Designing a nanobody against a Rap1a immunity protein domain

The site on this target, a Rap1a immunity protein domain-containing protein from Rhodobacterales, poses a problem of mixed chemistry. Its helices display hydrophobic side chains alongside acidic and amide groups, and its loops expose polar backbone. Covering the greasy parts also takes water away from their polar neighbours, which then need new partners.

The target sequence is: MIRFLRISLLCGLLGYATAPFAQQISGNELLETCTSDNQVLAGFCVGYIIGYSEGAPWGVALAADNMPAETGTPDVNTLVGKVTGSCVPADASNDQLRDVVIKYMQENPASRHESARALIWRAYAAAFPCG

The starting binder, a 120-residue nanobody, is: EVQLVESGGGVVQPGGSLRLSCAASGFTLSDLGSYWYRQAAGIERELIARIASNGYTAYVDSVKGRFTISRDNSENTMYLQMNSLRAEDTGLYYCAKLVSPGLGGFIEIWGQGTLVTVSS

Predicted starting complex, target first:
Amino acid sequence: MIRFLRISLLCGLLGYATAPFAQQISGNELLETCTSDNQVLAGFCVGYIIGYSEGAPWGVALAADNMPAETGTPDVNTLVGKVTGSCVPADASNDQLRDVVIKYMQENPASRHESARALIWRAYAAAFPCG
Amino acid sequence: EVQLVESGGGVVQPGGSLRLSCAASGFTLSDLGSYWYRQAAGIERELIARIASNGYTAYVDSVKGRFTISRDNSENTMYLQMNSLRAEDTGLYYCAKLVSPGLGGFIEIWGQGTLVTVSS
């Protein structure tokens, strides 16, 4: 573990080998960043949530675009709602979305060990049902 | 400035051919699906062909085998090759592109259209 001893760059001493981390962050970890007074962690919280909010619809659009289908144009906005189970308002603010996710995680401590993206998905399905 | 500009329309006899072009500026044409629509007088605009970001193509039955959609990513331009044209192909042809302006969902942007007239 060659370069890891470059002290300040690397972590360290003994057990800080570069083990691969295949896990996503958990709801507990995300909630910790979302409720932190540290601006870097608070920024991470909002960035993660907005990354999900933009990324999930984009993934649905790519799937609809690249799969064999009839020639009708898929109504991608309706498809996103159907696939994700939520219809997030176009004018929802970042702070509103953050608050929705925090509330859900605080109200559901038993599932907080699960992946953060799954909890955001459930939070949005509960808060923004497609009517 | 996000823009689509169609060209290549004109007057052609039945059985003839035309090639339409749709040049995109201000965004990358291959990111999501790109479409050709047509509108005949007195009817609603209809999708006739699409090309996906991965190159998959699909057509409505009325043009299948006669029309070919294609894309040149280096020129940021898509094409519609129209062969064996018929009188019922007469109409205004539009290119359209699906884009995402962020959390505002997905919208289609449109060109101004190019007229194709098939008449003897």

All structures and binding outcomes here are computed by a model, and none is measured. Numbering runs sequentially along each chain, without an antibody scheme. Each trial edits the incumbent, the best binder so far.

Trial 1. S100->F/G104->W puts two aromatic rings into CDR3, where S100 rests on target W58 and G104 grazes target A90. The predicted effect is that binding gets neither stronger nor weaker, so the starting design stays. F100 covers target E54, P57 and W58, and W104 reaches target S53, P57, V80, V88 and Y124. The contacts do not explain why this extra packing earns nothing.

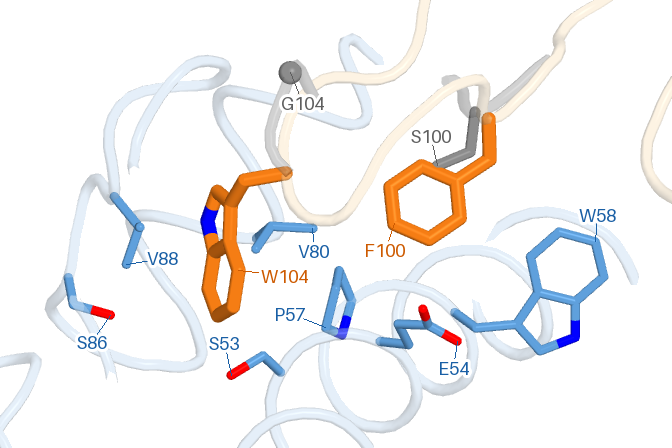
S100->F/G104->W near target S53, P57, W58 and V88, with the old binder laid onto the new pose, old side chains gray, new ones orange and target residues blue. These views use one predicted model apiece and draw its polar contacts as dashes; the description keeps to bonds found in a majority of the models.

Trial 2. In S30->D/A52->S/L103->R, S30 has no stable contact, A52 lies against target D65, and L103 against target S53. Relative to the incumbent, the edits make a better predicted binder and are carried forward. D30 remains free, while S52 hydrogen-bonds to target N66. R103 meets target E54 and L97 and hydrogen-bonds to target N94 and the A92 backbone. Binder Y37 loses a hydrogen bond and R50 a salt bridge. Arginine's long chain and polar tip plausibly suit this patch better than leucine, though its share is not isolated.

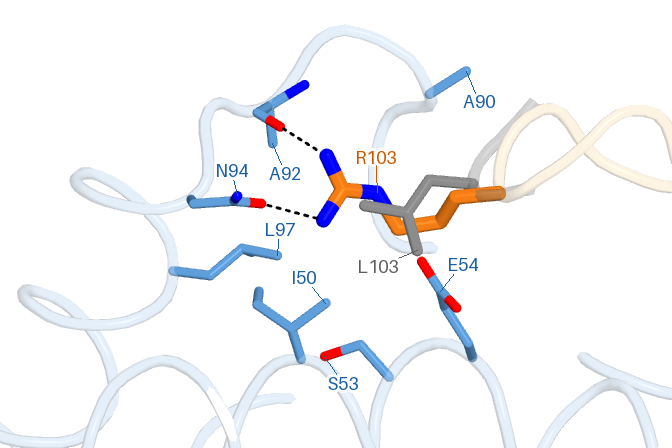
L103->R with target S53, E54, A92, N94 and L97.

Trial 3. L32->S/Y59->R replaces a CDR1 leucine seated on target W58 and A61 and a CDR2 tyrosine with no lasting contact. The computed comparison comes out far worse, and the incumbent stands. The variant cannot be placed reliably on the target, so its contacts are unknown. Losing leucine's hydrophobic cover is a reasonable suspect, but R59 may contribute.

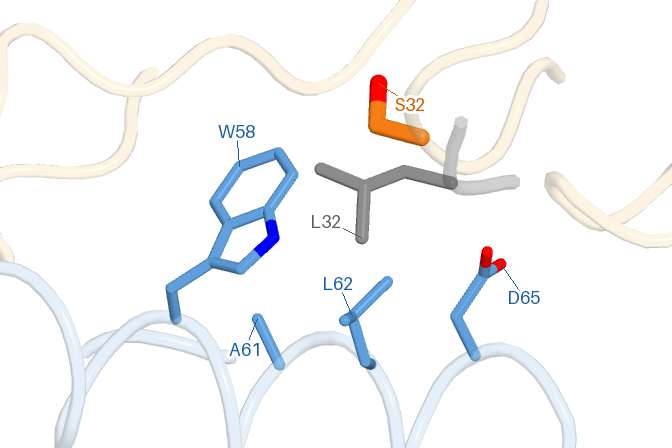
L32->S with target W58, A61, L62 and D65.

Trial 4. T57->I/A58->S/G105->H changes two CDR2 residues without steady contacts and a CDR3 glycine that brushes target N77. When these edits enter the incumbent, predicted binding is improved, and all are kept. H105 lies against target A90 and hydrogen-bonds to the backbone of target V88 and A90, whereas I57 stays free and S58 only skims target A69. Among other shifts, binder D30 replaces D31 on target W58, and F106 reaches target V80. Histidine's pairing with exposed backbone is the likeliest reason, although it is not tested alone.

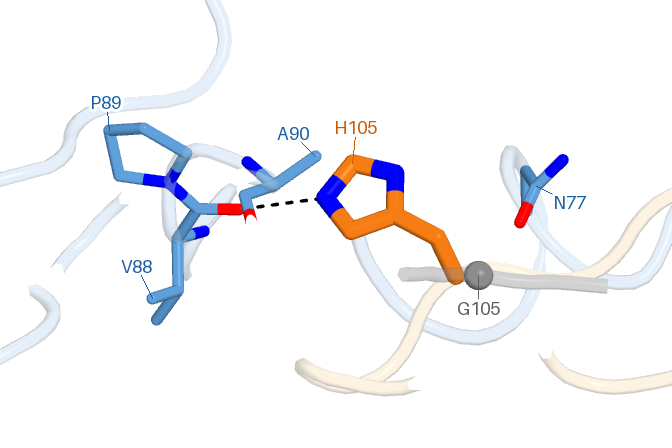
G105->H with target N77, V88, P89 and A90.

Trial 5. In N54->D/Y56->S/F106->I, the two CDR2 residues touch target N66. F106, in CDR3, spans target P57, W58, A61, V76 and V80, with its backbone bonded to target N77. The predicted verdict is strongly destabilizing for binding, and the edits are dropped. D54 preserves its contacts, S56 lets go, and I106 retains only target A61. A shorter, branched side chain probably cannot fill the ring's place, though losses in CDR2 may add to the cost.

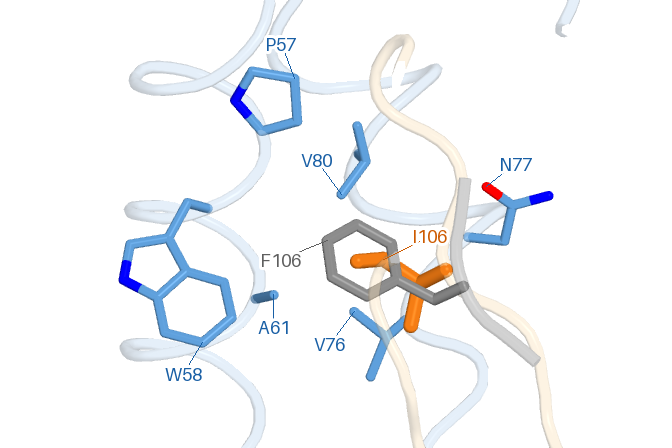
F106->I with target P57, W58, A61, V76 and V80.

Trial 6. Y35->Q/R103->H/F106->M alters that same ring, a CDR1 tyrosine grazing target D65, T73 and P74, and the arginine bonded to target A92 and N94. The expected effect is that binding gets much weaker, so nothing is kept. Q35 has no steady contact, and H103 holds target N94 and L97 but loses V88, A90 and A92. M106 keeps the ring's partners except target V80. Shorter reach at 103 and a less snug fit at 106 may both matter.

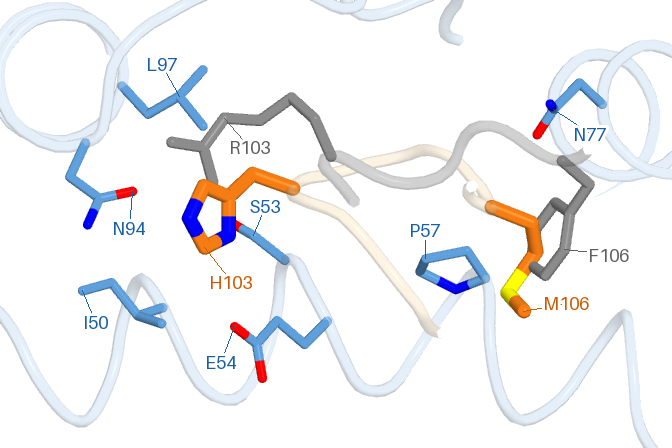
R103->H/F106->M with target P57, N77, N94 and L97.

Trial 7. Y35->R/S52->R/S53->D places charges around target D65. Binder Y35 grazes it, while S52 and S53 engage both it and target N66. Relative to the incumbent, this makes a poorer predicted binder, which is set aside. Both arginines form salt bridges with target D65, but binder D53 and N54 lose their contacts. Repulsion between the two aspartates, or crowding by the arginines, may outweigh the new bridges.

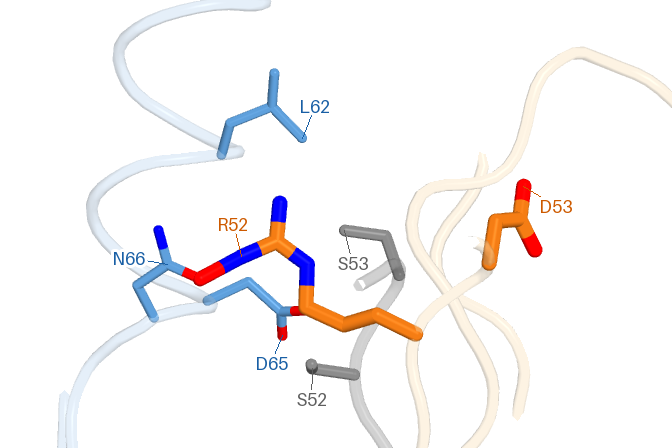
S52->R/S53->D with target L62, D65 and N66.

Trial 8. In D31->E/R50->A/F106->L, D31 has no stable partner, R50 hydrogen-bonds to the target's D65 backbone, and F106 occupies its hydrophobic patch. Predicted binding comes out far worse, leaving the incumbent in place. No trustworthy bound arrangement emerges. Losing the ring, the arginine's bond or both could be responsible.

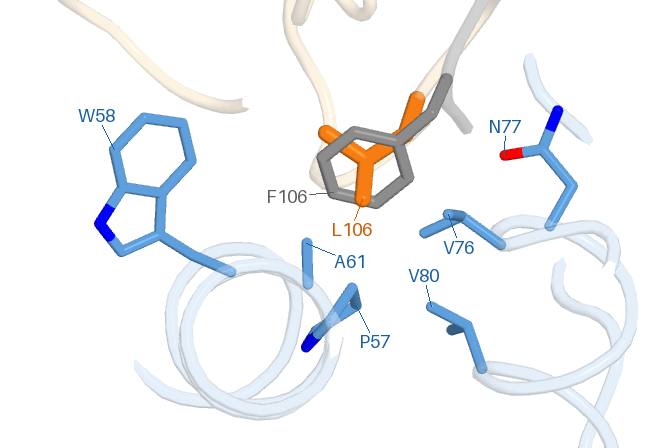
F106->L with target P57, W58, A61, V76 and V80.

Trial 9. P101->A/E108->I changes a CDR3 proline with no steady contact and a glutamate that just reaches target T73. With these edits introduced, modelled binding is improved, and the variant becomes the incumbent. Neither new residue holds the target, so contacts do not explain the gain. A change in the loop's preferred shape is one possibility.

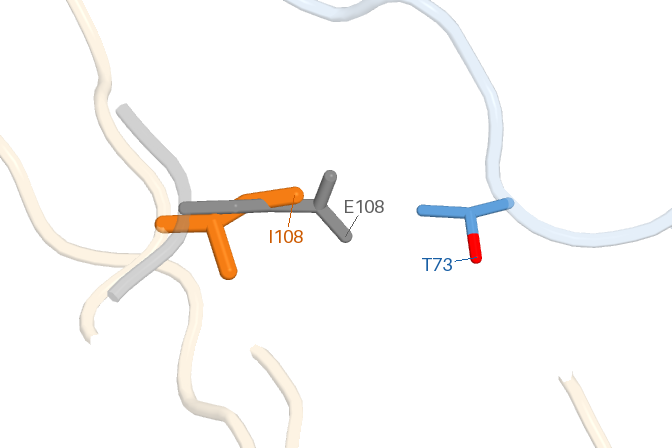
E108->I with target T73.

Trial 10. In D30->M/S53->R/R103->I, D30 rests on target W58, binder S53 bonds to target D65 and N66, and R103 bonds to target A92 and N94. The computed verdict is destabilizing for binding, and the edits are discarded. M30 disengages, R53 keeps only its backbone bond to target D65, and I103 settles on target S53 and E54. Isoleucine cannot supply arginine's hydrogen bonds, which probably accounts for part of the loss.

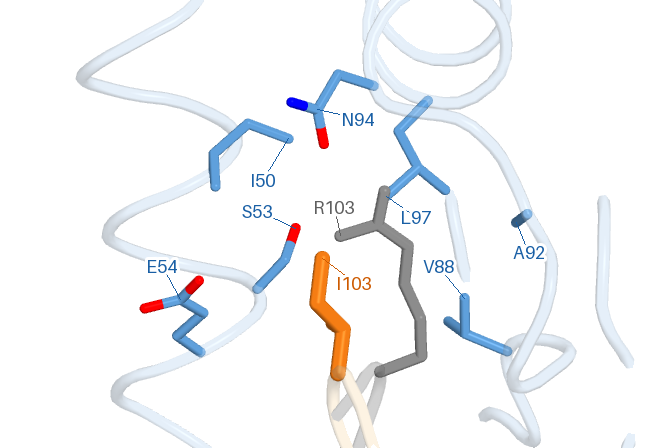
R103->I with target S53, E54, A92 and N94.

Trial 11. N54->G/H105->R/I107->V edits the asparagine lying on target N66, the histidine bonded to target V88 and A90, and an isoleucine without steady contact. Binding is expected to get neither stronger nor weaker, so the incumbent remains. G54 keeps the backbone bond to target N66. R105 still bonds to target V88 and leans on A90, suggesting that another hydrogen-bond donor can serve here.

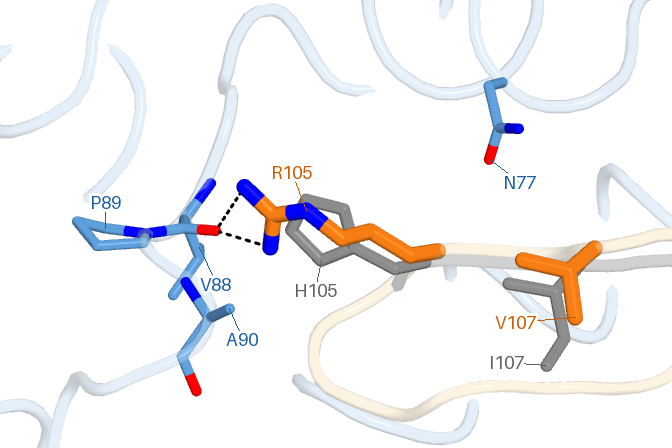
H105->R/I107->V with target N77, V88, P89 and A90.

Trial 12. D31->T/S53->L/N54->A changes the unengaged D31 and two CDR2 residues that together hold target D65 and N66. Relative to the incumbent, this makes an equivalent predicted binder and is not adopted. T31 brushes target W58, and A54 brushes target N66. L53 keeps its backbone bond and trades serine's side-chain bonds for contact with target L62, perhaps an even exchange.

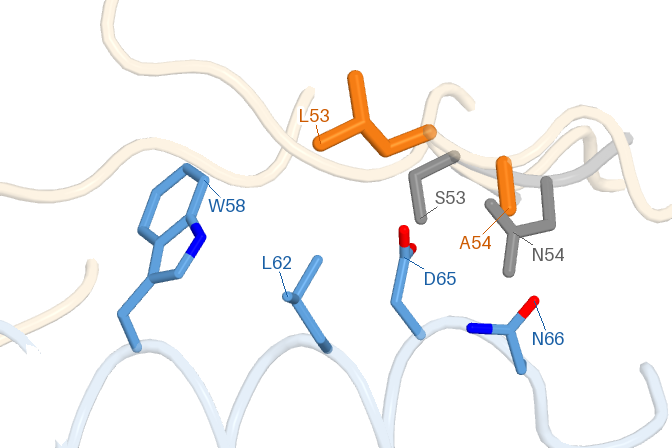
S53->L/N54->A with target W58, L62, D65 and N66.

Trial 13. L29->Y/D31->T/N54->A replaces two CDR1 residues lacking stable contacts and the asparagine on target N66. The computed comparison comes out about level, and the incumbent stays. Y29 and T31 merely skim target W58. A54 retains both the packing and the backbone bond with target N66, which suggests that the amide side chain is dispensable.

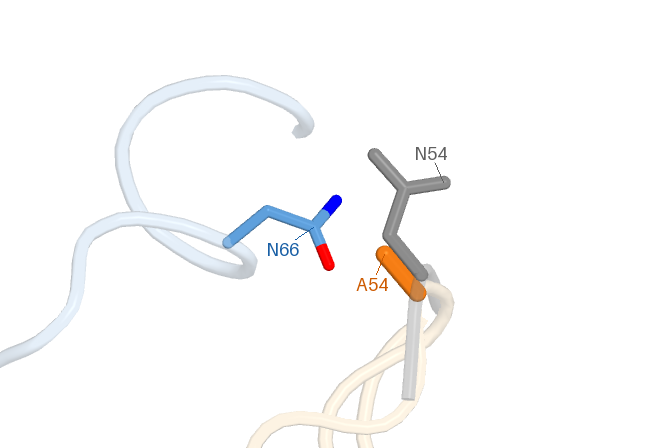
N54->A with target N66.

Trial 14. S53->L/I107->D replaces the serine bonded to target D65 and N66 and a CDR3 isoleucine with no steady partner. When the pair is introduced, predicted binding is left essentially unchanged, and neither edit is kept. L53 lies on target W58 and L62, while D107 stays free. Binder positions 53 and 54 lose their backbone bonds, possibly offset by the leucine's packing and a new bond from Y35 to target D65.

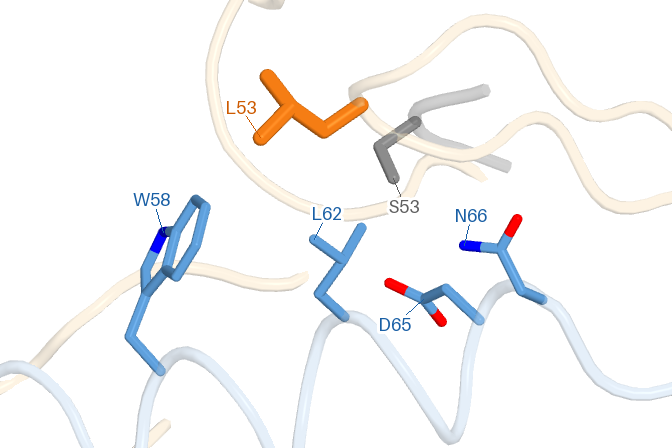
S53->L with target W58, L62, D65 and N66.

Trial 15. In L32->R/R103->Y/F106->E, L32 covers target W58, A61, L62 and D65, R103 bonds to target A92 and N94, and F106 fills its hydrophobic patch. The predicted verdict is strongly destabilizing, and the incumbent is retained. R32 gains a salt bridge to target D65, but Y103 shifts to target S53, P57, V88 and Y124 without hydrogen bonds. E106 keeps only target V76 and N77. Putting a carboxylate on a hydrophobic surface is probably costly, though all three edits may contribute.

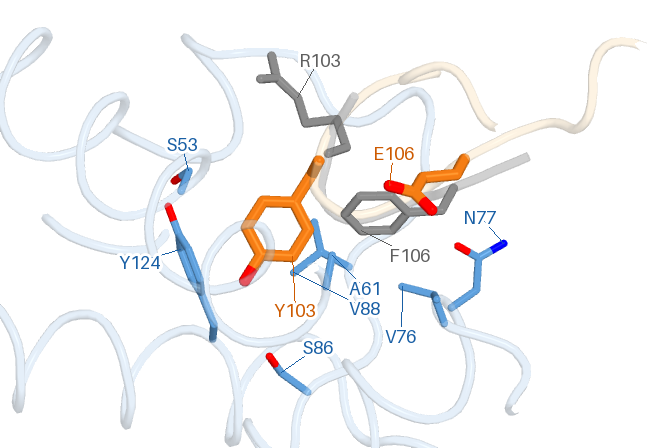
R103->Y/F106->E with target S53, V76, N77, V88 and Y124.

The best design overall comes from trial 9 and is predicted to bind far better than the start. It carries S30->D/A52->S/T57->I/A58->S/P101->A/L103->R/G105->H/E108->I.

Its sequence is: EVQLVESGGGVVQPGGSLRLSCAASGFTLDDLGSYWYRQAAGIERELIARISSNGYISYVDSVKGRFTISRDNSENTMYLQMNSLRAEDTGLYYCAKLVSAGRGHFIIIWGQGTLVTVSS

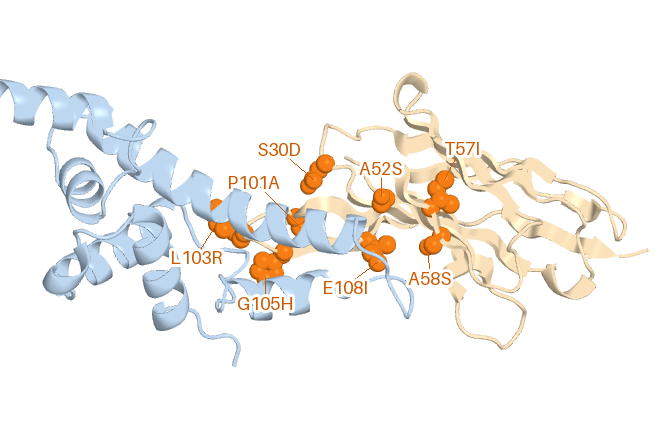
The final complex, with the target pale blue, the binder pale orange and side chains that differ from the start as orange spheres.

The predictions favor a hydrophobic centre, with binder F106 across target P57, W58, A61, V76 and V80, and binder L32 beside it on the same helix. Every variant replacing either fares far worse, although always alongside other edits. Next to this centre they favor hydrogen-bond donors in CDR3: arginine at 103 to reach target A92 and N94, and histidine or arginine at 105 for the target's V88 backbone.

Around target D65 and N66, the favored designs keep binder R50 and a small serine at 52. Binder position 53 tolerates serine or leucine, and 54 accepts glycine or alanine. Alanine at 101 with isoleucine at 108 is also favored, for unclear reasons. The predictions argue against giving up the ring at 106, making 32 polar, replacing the arginine at 103, or crowding new charges around target D65, even when they form salt bridges.